# Designing a minibinder for a HicB-like antitoxin

The target is a HicB-like antitoxin domain-containing protein from the Patescibacteria group.

Target sequence: MVISKPSQIKLSVSITKQGKRYVAYSPALDFVTSGRSETEARKRFAEGVLLFLEGLEEMGTTEEVLKSLGWERERKQWQPPKIVSHSSMSLRIPVAV

Starting minibinder sequence: QALERLPREEFSEEDLEELRSAAEKVKKASDWKSMVKEAAKIVNILRLRGFRDIGPDFGDDDDNVFVRVGRDVYNIRDVVDIILQ

A model of the two together, with the target as the first chain:
Amino acid sequence: MVISKPSQIKLSVSITKQGKRYVAYSPALDFVTSGRSETEARKRFAEGVLLFLEGLEEMGTTEEVLKSLGWERERKQWQPPKIVSHSSMSLRIPVAV
Amino acid sequence: QALERLPREEFSEEDLEELRSAAEKVKKASDWKSMVKEAAKIVNILRLRGFRDIGPDFGDDDDNVFVRVGRDVYNIRDVVDIILQ
């Protein structure tokens, strides 16, 4: 018997190392967490995002906030902005300006 | 500057009560999850009332939670002090 089935979304997360910190960033939410390891940063990212979304629901502001971040509602479920591509670009940086 | 003073005229009395309540809970929080929960409420209220360039930067250790305003990063405790002035 399934009383409820949790909604699941996929969020792009980038993790960079800045000295001894591992910084996790979500473009979809403009959301940052960090930790002392990649594992910790991922864990804090997941926990932090869930707390953030829960706060939106408690305040009744989910629609307004997510729409402002480019999310769209599809069949009564919020979907993050679609990622069209992920790539890198080589650029020459001016030596001085 | 953006966080030098809270522009209280931009908020309803209900918003100010909720901001103050969340700020008090941040001061009493003893763990990262409790701080993040209340900080998220603060960020959301601020975003809805014109501080669109504020976002979570929820810390790299158990004692610190940050928020980002534009290019600047603030410890949540500094934001709380501004709210409670």

All structures and binding outcomes here are computed, not measured.

## Trial 1

What is the effect of glutamate in place of Asp61, in a binder loop?

Prediction: The substitution is predicted to be neutral, so the starting design remains the running best. Aspartate only grazes target Arg44, and glutamate only grazes target Lys20 and Arg36. Binder Asp63 gains a salt bridge to target Arg44, without evident benefit.

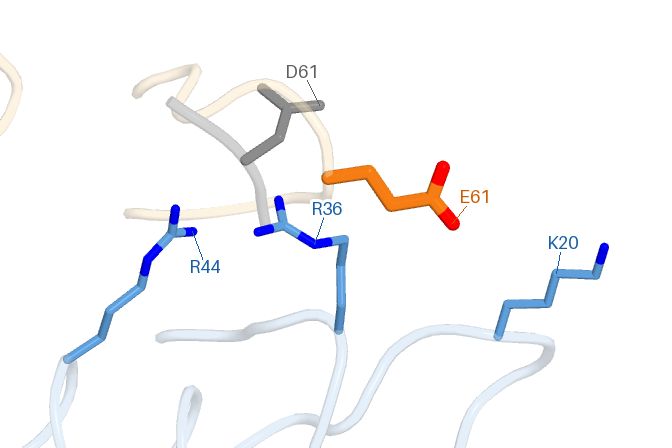
Glutamate in place of Asp61 near target Lys20, Arg36 and Arg44, with the old side chain gray, the new one orange and target residues blue. Each close-up shows one of several predicted models, with close polar atoms joined by dashes; the text goes by what most predictions agree on, which may be fewer bonds.

## Trial 2

How does the binder fare with histidine in place of Leu48, in helix 2, and valine in place of Arg68, in strand 2?

Prediction: It is predicted to bind worse, and both substitutions are dropped. Leucine rests against target Thr61, Glu64 and Val65, whereas histidine reaches only Glu64, adding a hydrogen bond there. Valine cannot keep arginine's salt bridge to target Asp30. Either loss could be responsible.

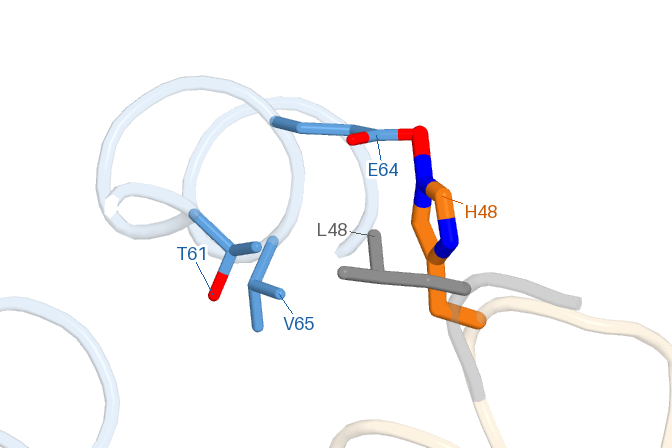
Histidine in place of Leu48, with target Thr61, Glu64 and Val65.

## Trial 3

What follows from glutamate in place of Asp57, in the binder's strand 1?

Prediction: Predicted affinity is about the same, and Asp57 stays. Both acids lie against target Val32, so the extra methylene appears to add little.

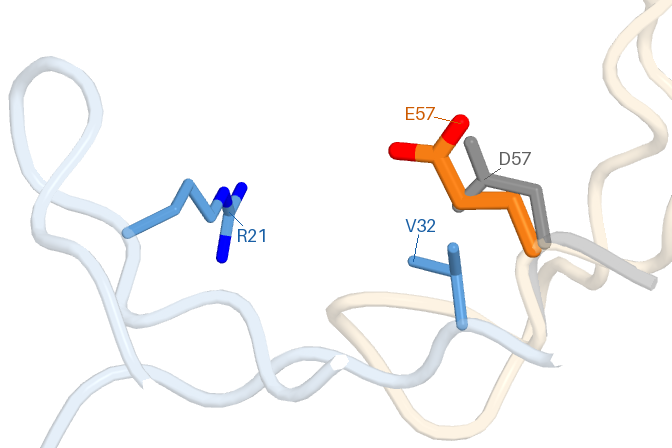
Glutamate in place of Asp57, with target Arg21 and Val32.

## Trial 4

What does serine in place of Glu18 do in the binder's helix 1?

Prediction: The design is predicted to bind about as well, leaving the running best unchanged. Glutamate only brushes target Met59 and serine makes no lasting contact, so there seems little to lose.

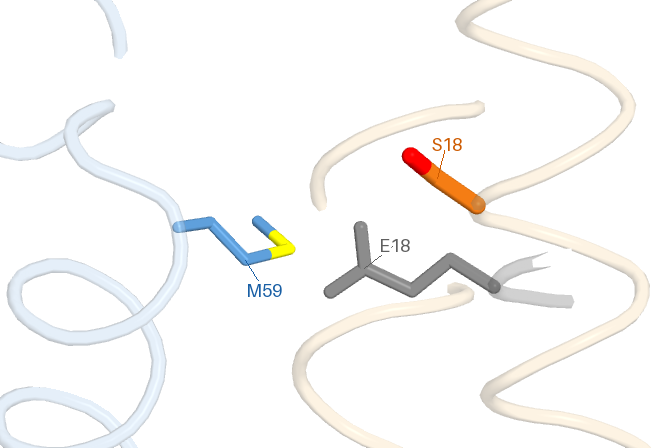
Serine in place of Glu18, with target Met59.

## Trial 5

What happens with leucine in place of Lys33, in the binder's helix 2?

Prediction: This substitution is predicted to be deleterious and is discarded. Lysine forms a salt bridge with target Glu47, while leucine simply lies against target Glu47 and Leu51. Nonpolar contact is probably a poor trade for a positive charge beside that acid.

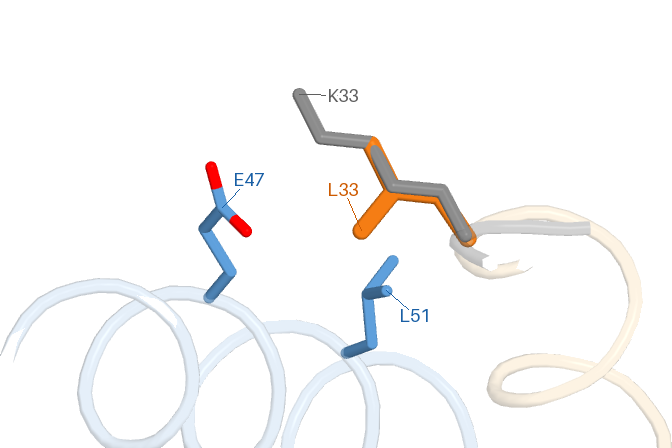
Leucine in place of Lys33, with target Glu47 and Leu51.

## Trial 6

How does tyrosine in place of Arg52, in a binder loop, affect the design?

Prediction: The effect is predicted to be neutral, and Arg52 remains. Arginine hydrogen-bonds to target Ser68 and tyrosine finds no stable partner, suggesting that this bond contributes little.

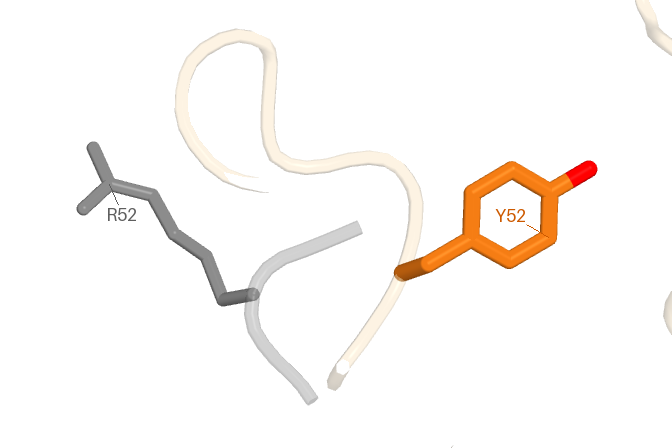
Tyrosine in place of Arg52, with the old binder laid onto the new pose and no target residue near enough to draw.

## Trial 7

What comes of valine in place of Lys41, in the binder's helix 2, together with aspartate in place of Phe58, in strand 1?

Prediction: Predicted affinity is lower, and neither is kept. Valine retains contact with target Met59 but loses lysine's salt bridge to target Glu58. Aspartate gives up phenylalanine's packing against target Phe31 and its backbone hydrogen bond with target Val32, merely skimming target Lys20 and Arg21. The pose shifts, and binder Pro56 also loses its hold on Phe31 and Val32. The two substitutions' effects cannot be separated.

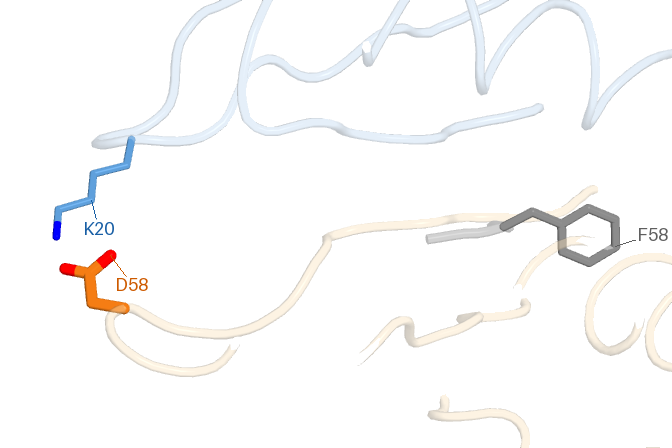
Aspartate in place of Phe58 near target Lys20, with the old binder laid onto the new pose.

## Trial 8

What is the result of leucine in place of Pro56, in the binder's strand 1?

Prediction: Predicted binding is essentially unchanged, so Pro56 stays. Leucine loses proline's packing against target Phe31 and Phe52 but preserves the backbone hydrogen bond with target Val32. New contacts elsewhere, including binder Arg47 against target Leu69, may compensate.

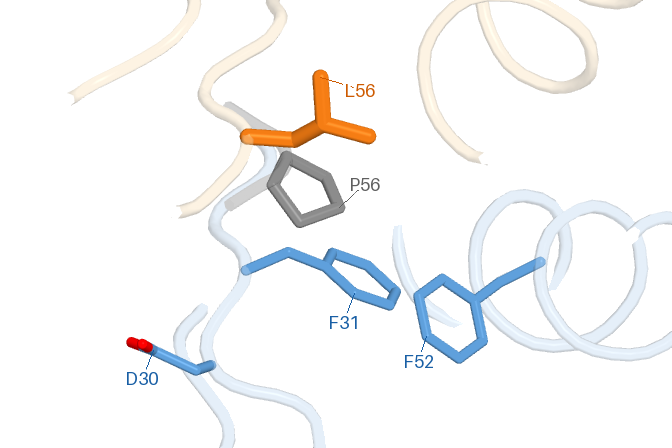
Leucine in place of Pro56, with target Asp30, Phe31 and Phe52.

## Trial 9

How does the binder respond to arginine in place of Asn44, in helix 2, and aspartate in place of Arg52, in a loop?

Prediction: The pair is predicted to be deleterious and is set aside. Originally, asparagine sits against target Phe52, Leu56 and Met59, and Arg52 bonds to target Ser68. The variant cannot be placed reliably on the target, so its contacts are unknown. Burying arginine's charge in that nonpolar patch could be costly, though aspartate may also contribute.

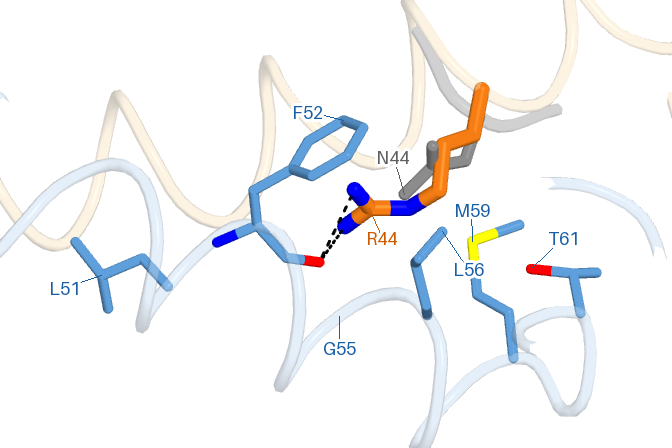
Arginine in place of Asn44, with target residues including Phe52, Leu56 and Met59.

## Trial 10

What about tyrosine in place of the binder's Asn44, on its own?

Prediction: This is predicted to be neutral, and Asn44 is retained. Tyrosine keeps contact with target Phe52, exchanges Leu56 and Met59 for Val65, and hydrogen-bonds to the backbone of target Leu29. Meanwhile, binder Pro56 and Asp57 lose their contacts with target Val32, so gains and losses may cancel.

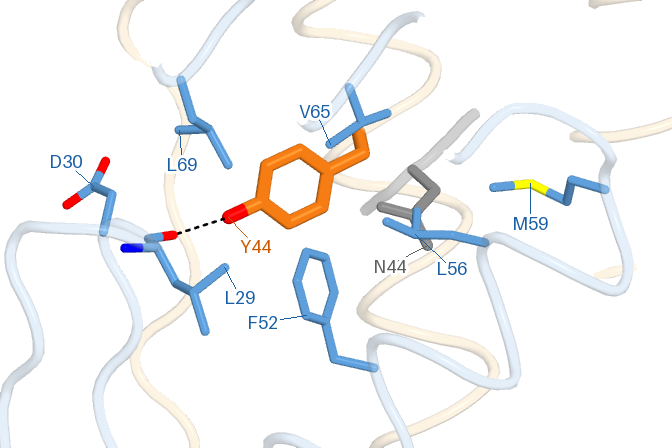
Tyrosine in place of Asn44, with target residues including Leu29, Phe52 and Val65.

## Trial 11

What does arginine in place of Gly59 do in the loop after the binder's strand 1?

Prediction: Predicted affinity stays about level, and the running best stands. Glycine makes only glancing contact with target Thr33, Ser34 and Arg44, while arginine lies along target Val32, Thr33 and Ser34. Binder Pro56 loses its backbone bond with Val32, perhaps offsetting the added contact.

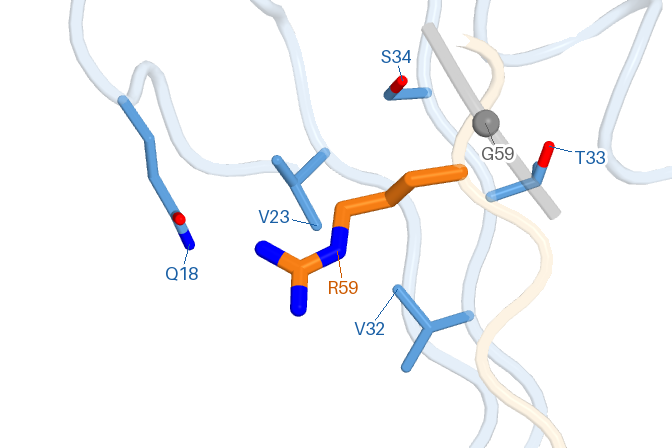
Arginine in place of Gly59, with target residues including Val32, Thr33 and Ser34.

## Trial 12

What is the effect of lysine in place of Glu18, in the binder's helix 1?

Prediction: The design is predicted to bind far better and becomes the running best. Where glutamate only brushes target Met59, lysine hydrogen-bonds to its backbone. Binder Lys37 also gains packing against target Leu51 and Glu58. Since serine was neutral, removing the acid seems insufficient. The gain more likely comes from a long, positive side chain reaching a backbone carbonyl in an acidic region.

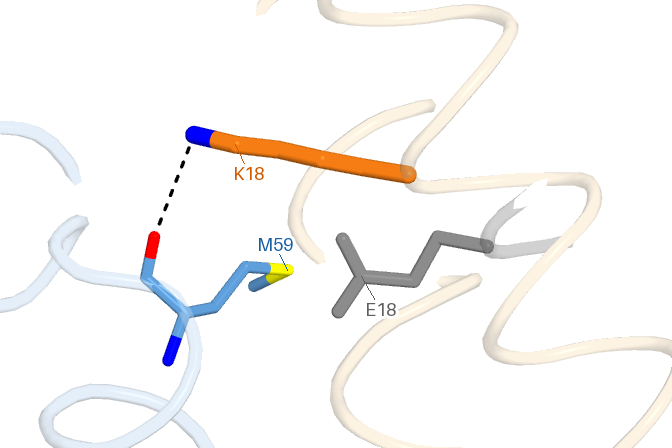
Lysine in place of Glu18, with target Met59.

## Trial 13

With Lys18 carried forward, what follows from isoleucine in place of Lys41, in the binder's helix 2?

Prediction: Predicted affinity is much lower, so Lys41 stays. Lysine stretches across target Gly55, Glu58 and Met59 and forms a salt bridge with Glu58, whereas isoleucine touches only Met59. Binder Lys18 also loses its hydrogen bond, and binder Lys37 its salt bridge to target Glu54. Both reach and charge appear to matter, consistent with the earlier valine variant.

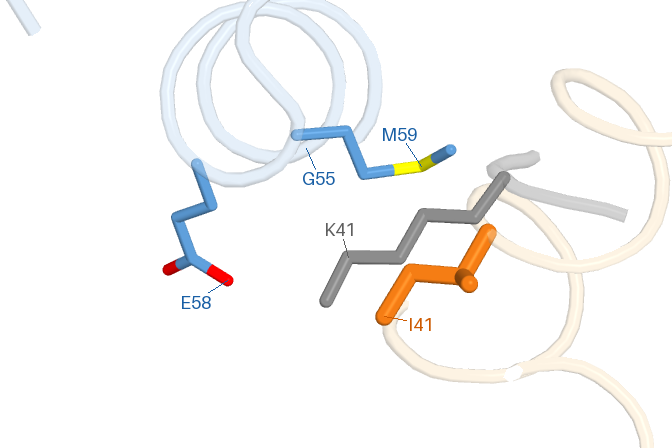
Isoleucine in place of Lys41, with target Gly55, Glu58 and Met59.

## Trial 14

How does the design fare with arginine in place of Lys33, in the binder's helix 2?

Prediction: The substitution is predicted to be beneficial and joins the running best. Going into this trial, lysine touches only target Leu51. Arginine keeps that contact and restores the salt bridge to target Glu47, plausibly because its longer side chain serves both at once. Binder Gly59 also gains backbone hydrogen bonds with target Thr33 and Ser34, although binder Phe58 loses one with Ser34.

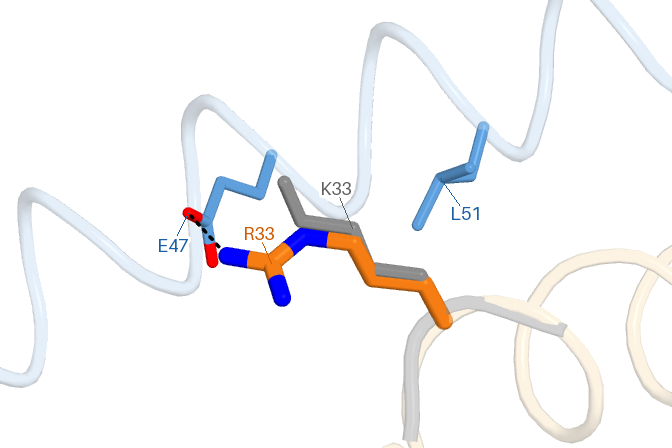
Arginine in place of Lys33, with target Glu47 and Leu51.

## Trial 15

What happens with valine in place of Gly59, in the loop after the binder's strand 1?

Prediction: The binder is predicted to bind worse, and Gly59 is kept. Glycine's backbone now hydrogen-bonds with target Thr33, Ser34 and Arg44, while valine only leans on target Arg21. Arginine was tolerated in an earlier design, so the trouble may be valine's branching next to the backbone, or that these bonds have since become important.

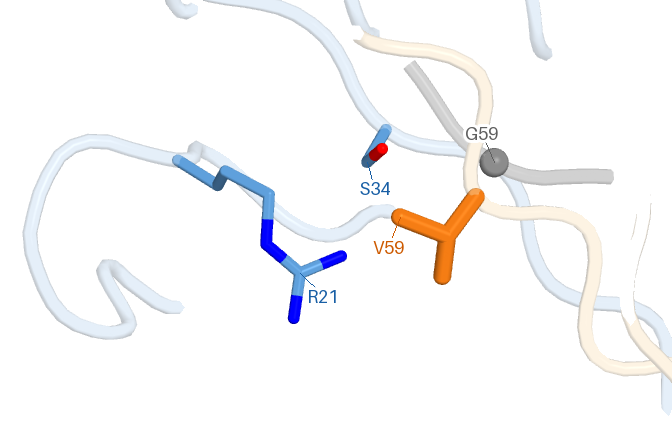
Valine in place of Gly59, with target Arg21 and Ser34.

## Trial 16

What does tyrosine in place of Phe58 do in the binder's strand 1?

Prediction: It is predicted to be strongly deleterious and is not adopted. Tyrosine keeps the packing against target Phe31 and the backbone bond with target Val32, but loses contact with target Thr33 and Gly48. Its hydroxyl may fit poorly in a largely nonpolar site, though the contacts alone do not explain so large a drop.

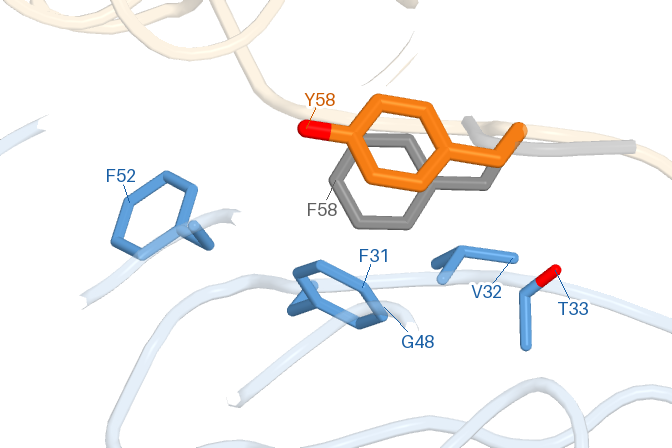
Tyrosine in place of Phe58, with target Phe31, Val32, Thr33, Gly48 and Phe52.

## Trial 17

What comes of asparagine in place of Arg49, in the binder's helix 2, and glutamate in place of Asp60, in a loop?

Prediction: Predicted affinity is higher, and both enter the running best. Arginine only grazes target Glu64, and asparagine has no consistent contact. Glutamate preserves aspartate's salt bridges to target Arg21 and Arg36, trading contacts with target Ser34 and Gly35 for a backbone hydrogen bond to target Arg44. Binder Phe58 regains its backbone bond with Ser34 but leaves target Thr33 and Gly48. The longer acid may suit this basic patch, but neither substitution is tested alone.

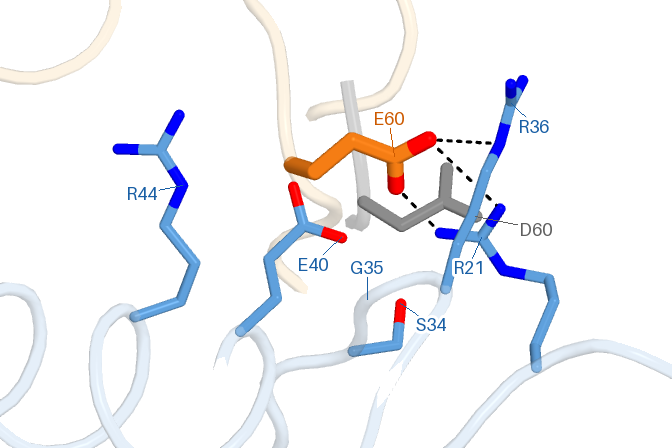
Glutamate in place of Asp60, with target residues including Arg21, Ser34, Arg36 and Arg44.

## Trial 18

How does the binder respond to histidine in place of Arg47, in helix 2, and alanine in place of Phe58, in strand 1?

Prediction: It is predicted to bind far worse, so both are dropped. Arginine hydrogen-bonds to the backbone of target Leu29 and Asp30, whereas histidine bonds to target Ser68. Alanine touches target Phe31 and Thr33 and keeps the backbone bond with target Val32, but loses the one with Ser34. Losing arginine's bonds, phenylalanine's bulk or both could explain the result.

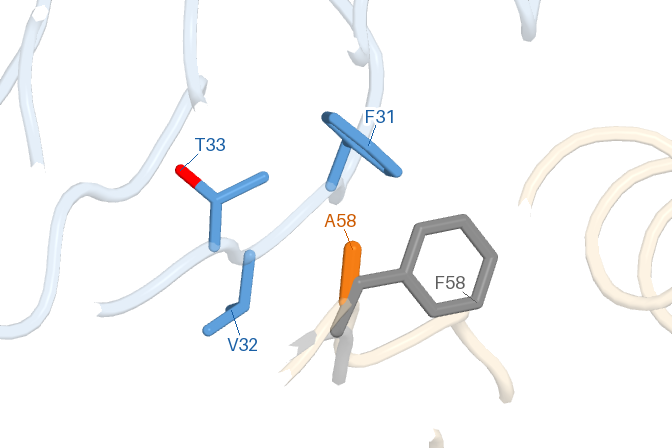
Alanine in place of Phe58, with target Phe31, Val32 and Thr33.

## Trial 19

What is the result of histidine in place of Pro56, in the binder's strand 1?

Prediction: Predicted affinity falls sharply, and Pro56 stays. Histidine still lies against target Phe31 and Phe52, but the backbone bond with target Val32 disappears, as do binder Arg47's bonds to the backbone of target Leu29 and Asp30. Leucine kept the Val32 bond and was neutral, yet trials 10 and 11 lost it without penalty. The cost may therefore reflect the combined losses, or a polar ring in a nonpolar site.

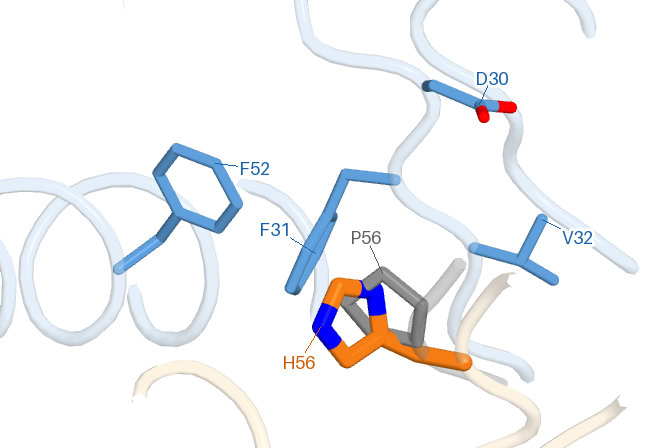
Histidine in place of Pro56, with target Asp30, Phe31, Val32 and Phe52.

## The final design

The overall best comes from trial 17 and carries Lys18, Arg33, Asn49 and Glu60. It is predicted to bind far better than the starting design, with a confidently modelled interface.

Final sequence: QALERLPREEFSEEDLEKLRSAAEKVKKASDWRSMVKEAAKIVNILRLNGFRDIGPDFGEDDDNVFVRVGRDVYNIRDVVDIILQ

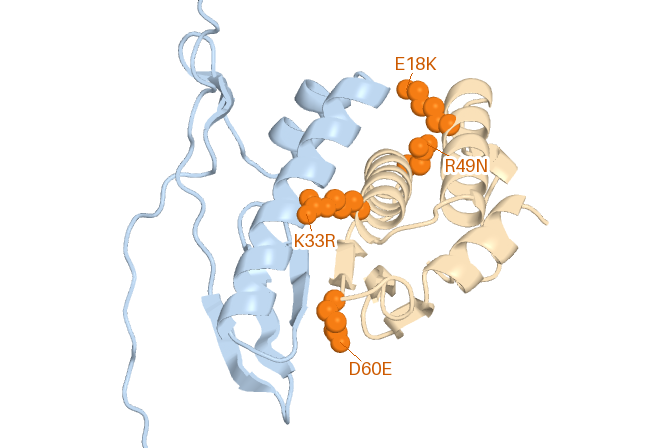
The whole final complex, with the target pale blue, the binder pale orange and side chains that differ from the start as orange spheres.

## What this target wants from a binder

Along the target's acidic helix, the predictions favor long, positive side chains. Binder Arg33 pairs with target Glu47, Lys37 with Glu54 and Glu58, and Lys41 with Glu58, while binder Lys18 reaches the backbone of target Met59. Nonpolar replacements at binder positions 33 and 41 lower predicted affinity.

Beside these charges, binder Val36, Ala40, Asn44, Ile45 and Leu48 cover a nonpolar surface that includes target Leu51, Phe52, Leu56, Met59 and Val65. Uncharged side chains appear to suit it, though most of these positions are not tested alone.

Along the target's strand, the predictions favor binder Pro56 and Phe58, which rest against target Phe31 and pair through their backbones with target Val32. The binder's Gly59 follows them, and its acid at 60 meets target Arg21 and Arg36. Binder Arg47 and Arg68 engage the backbone and side chain of target Asp30, respectively. The predictions argue against histidine at binder position 56, tyrosine at 58 and valine at 59, while the changes tried singly at 52, 57 and 61 make little difference.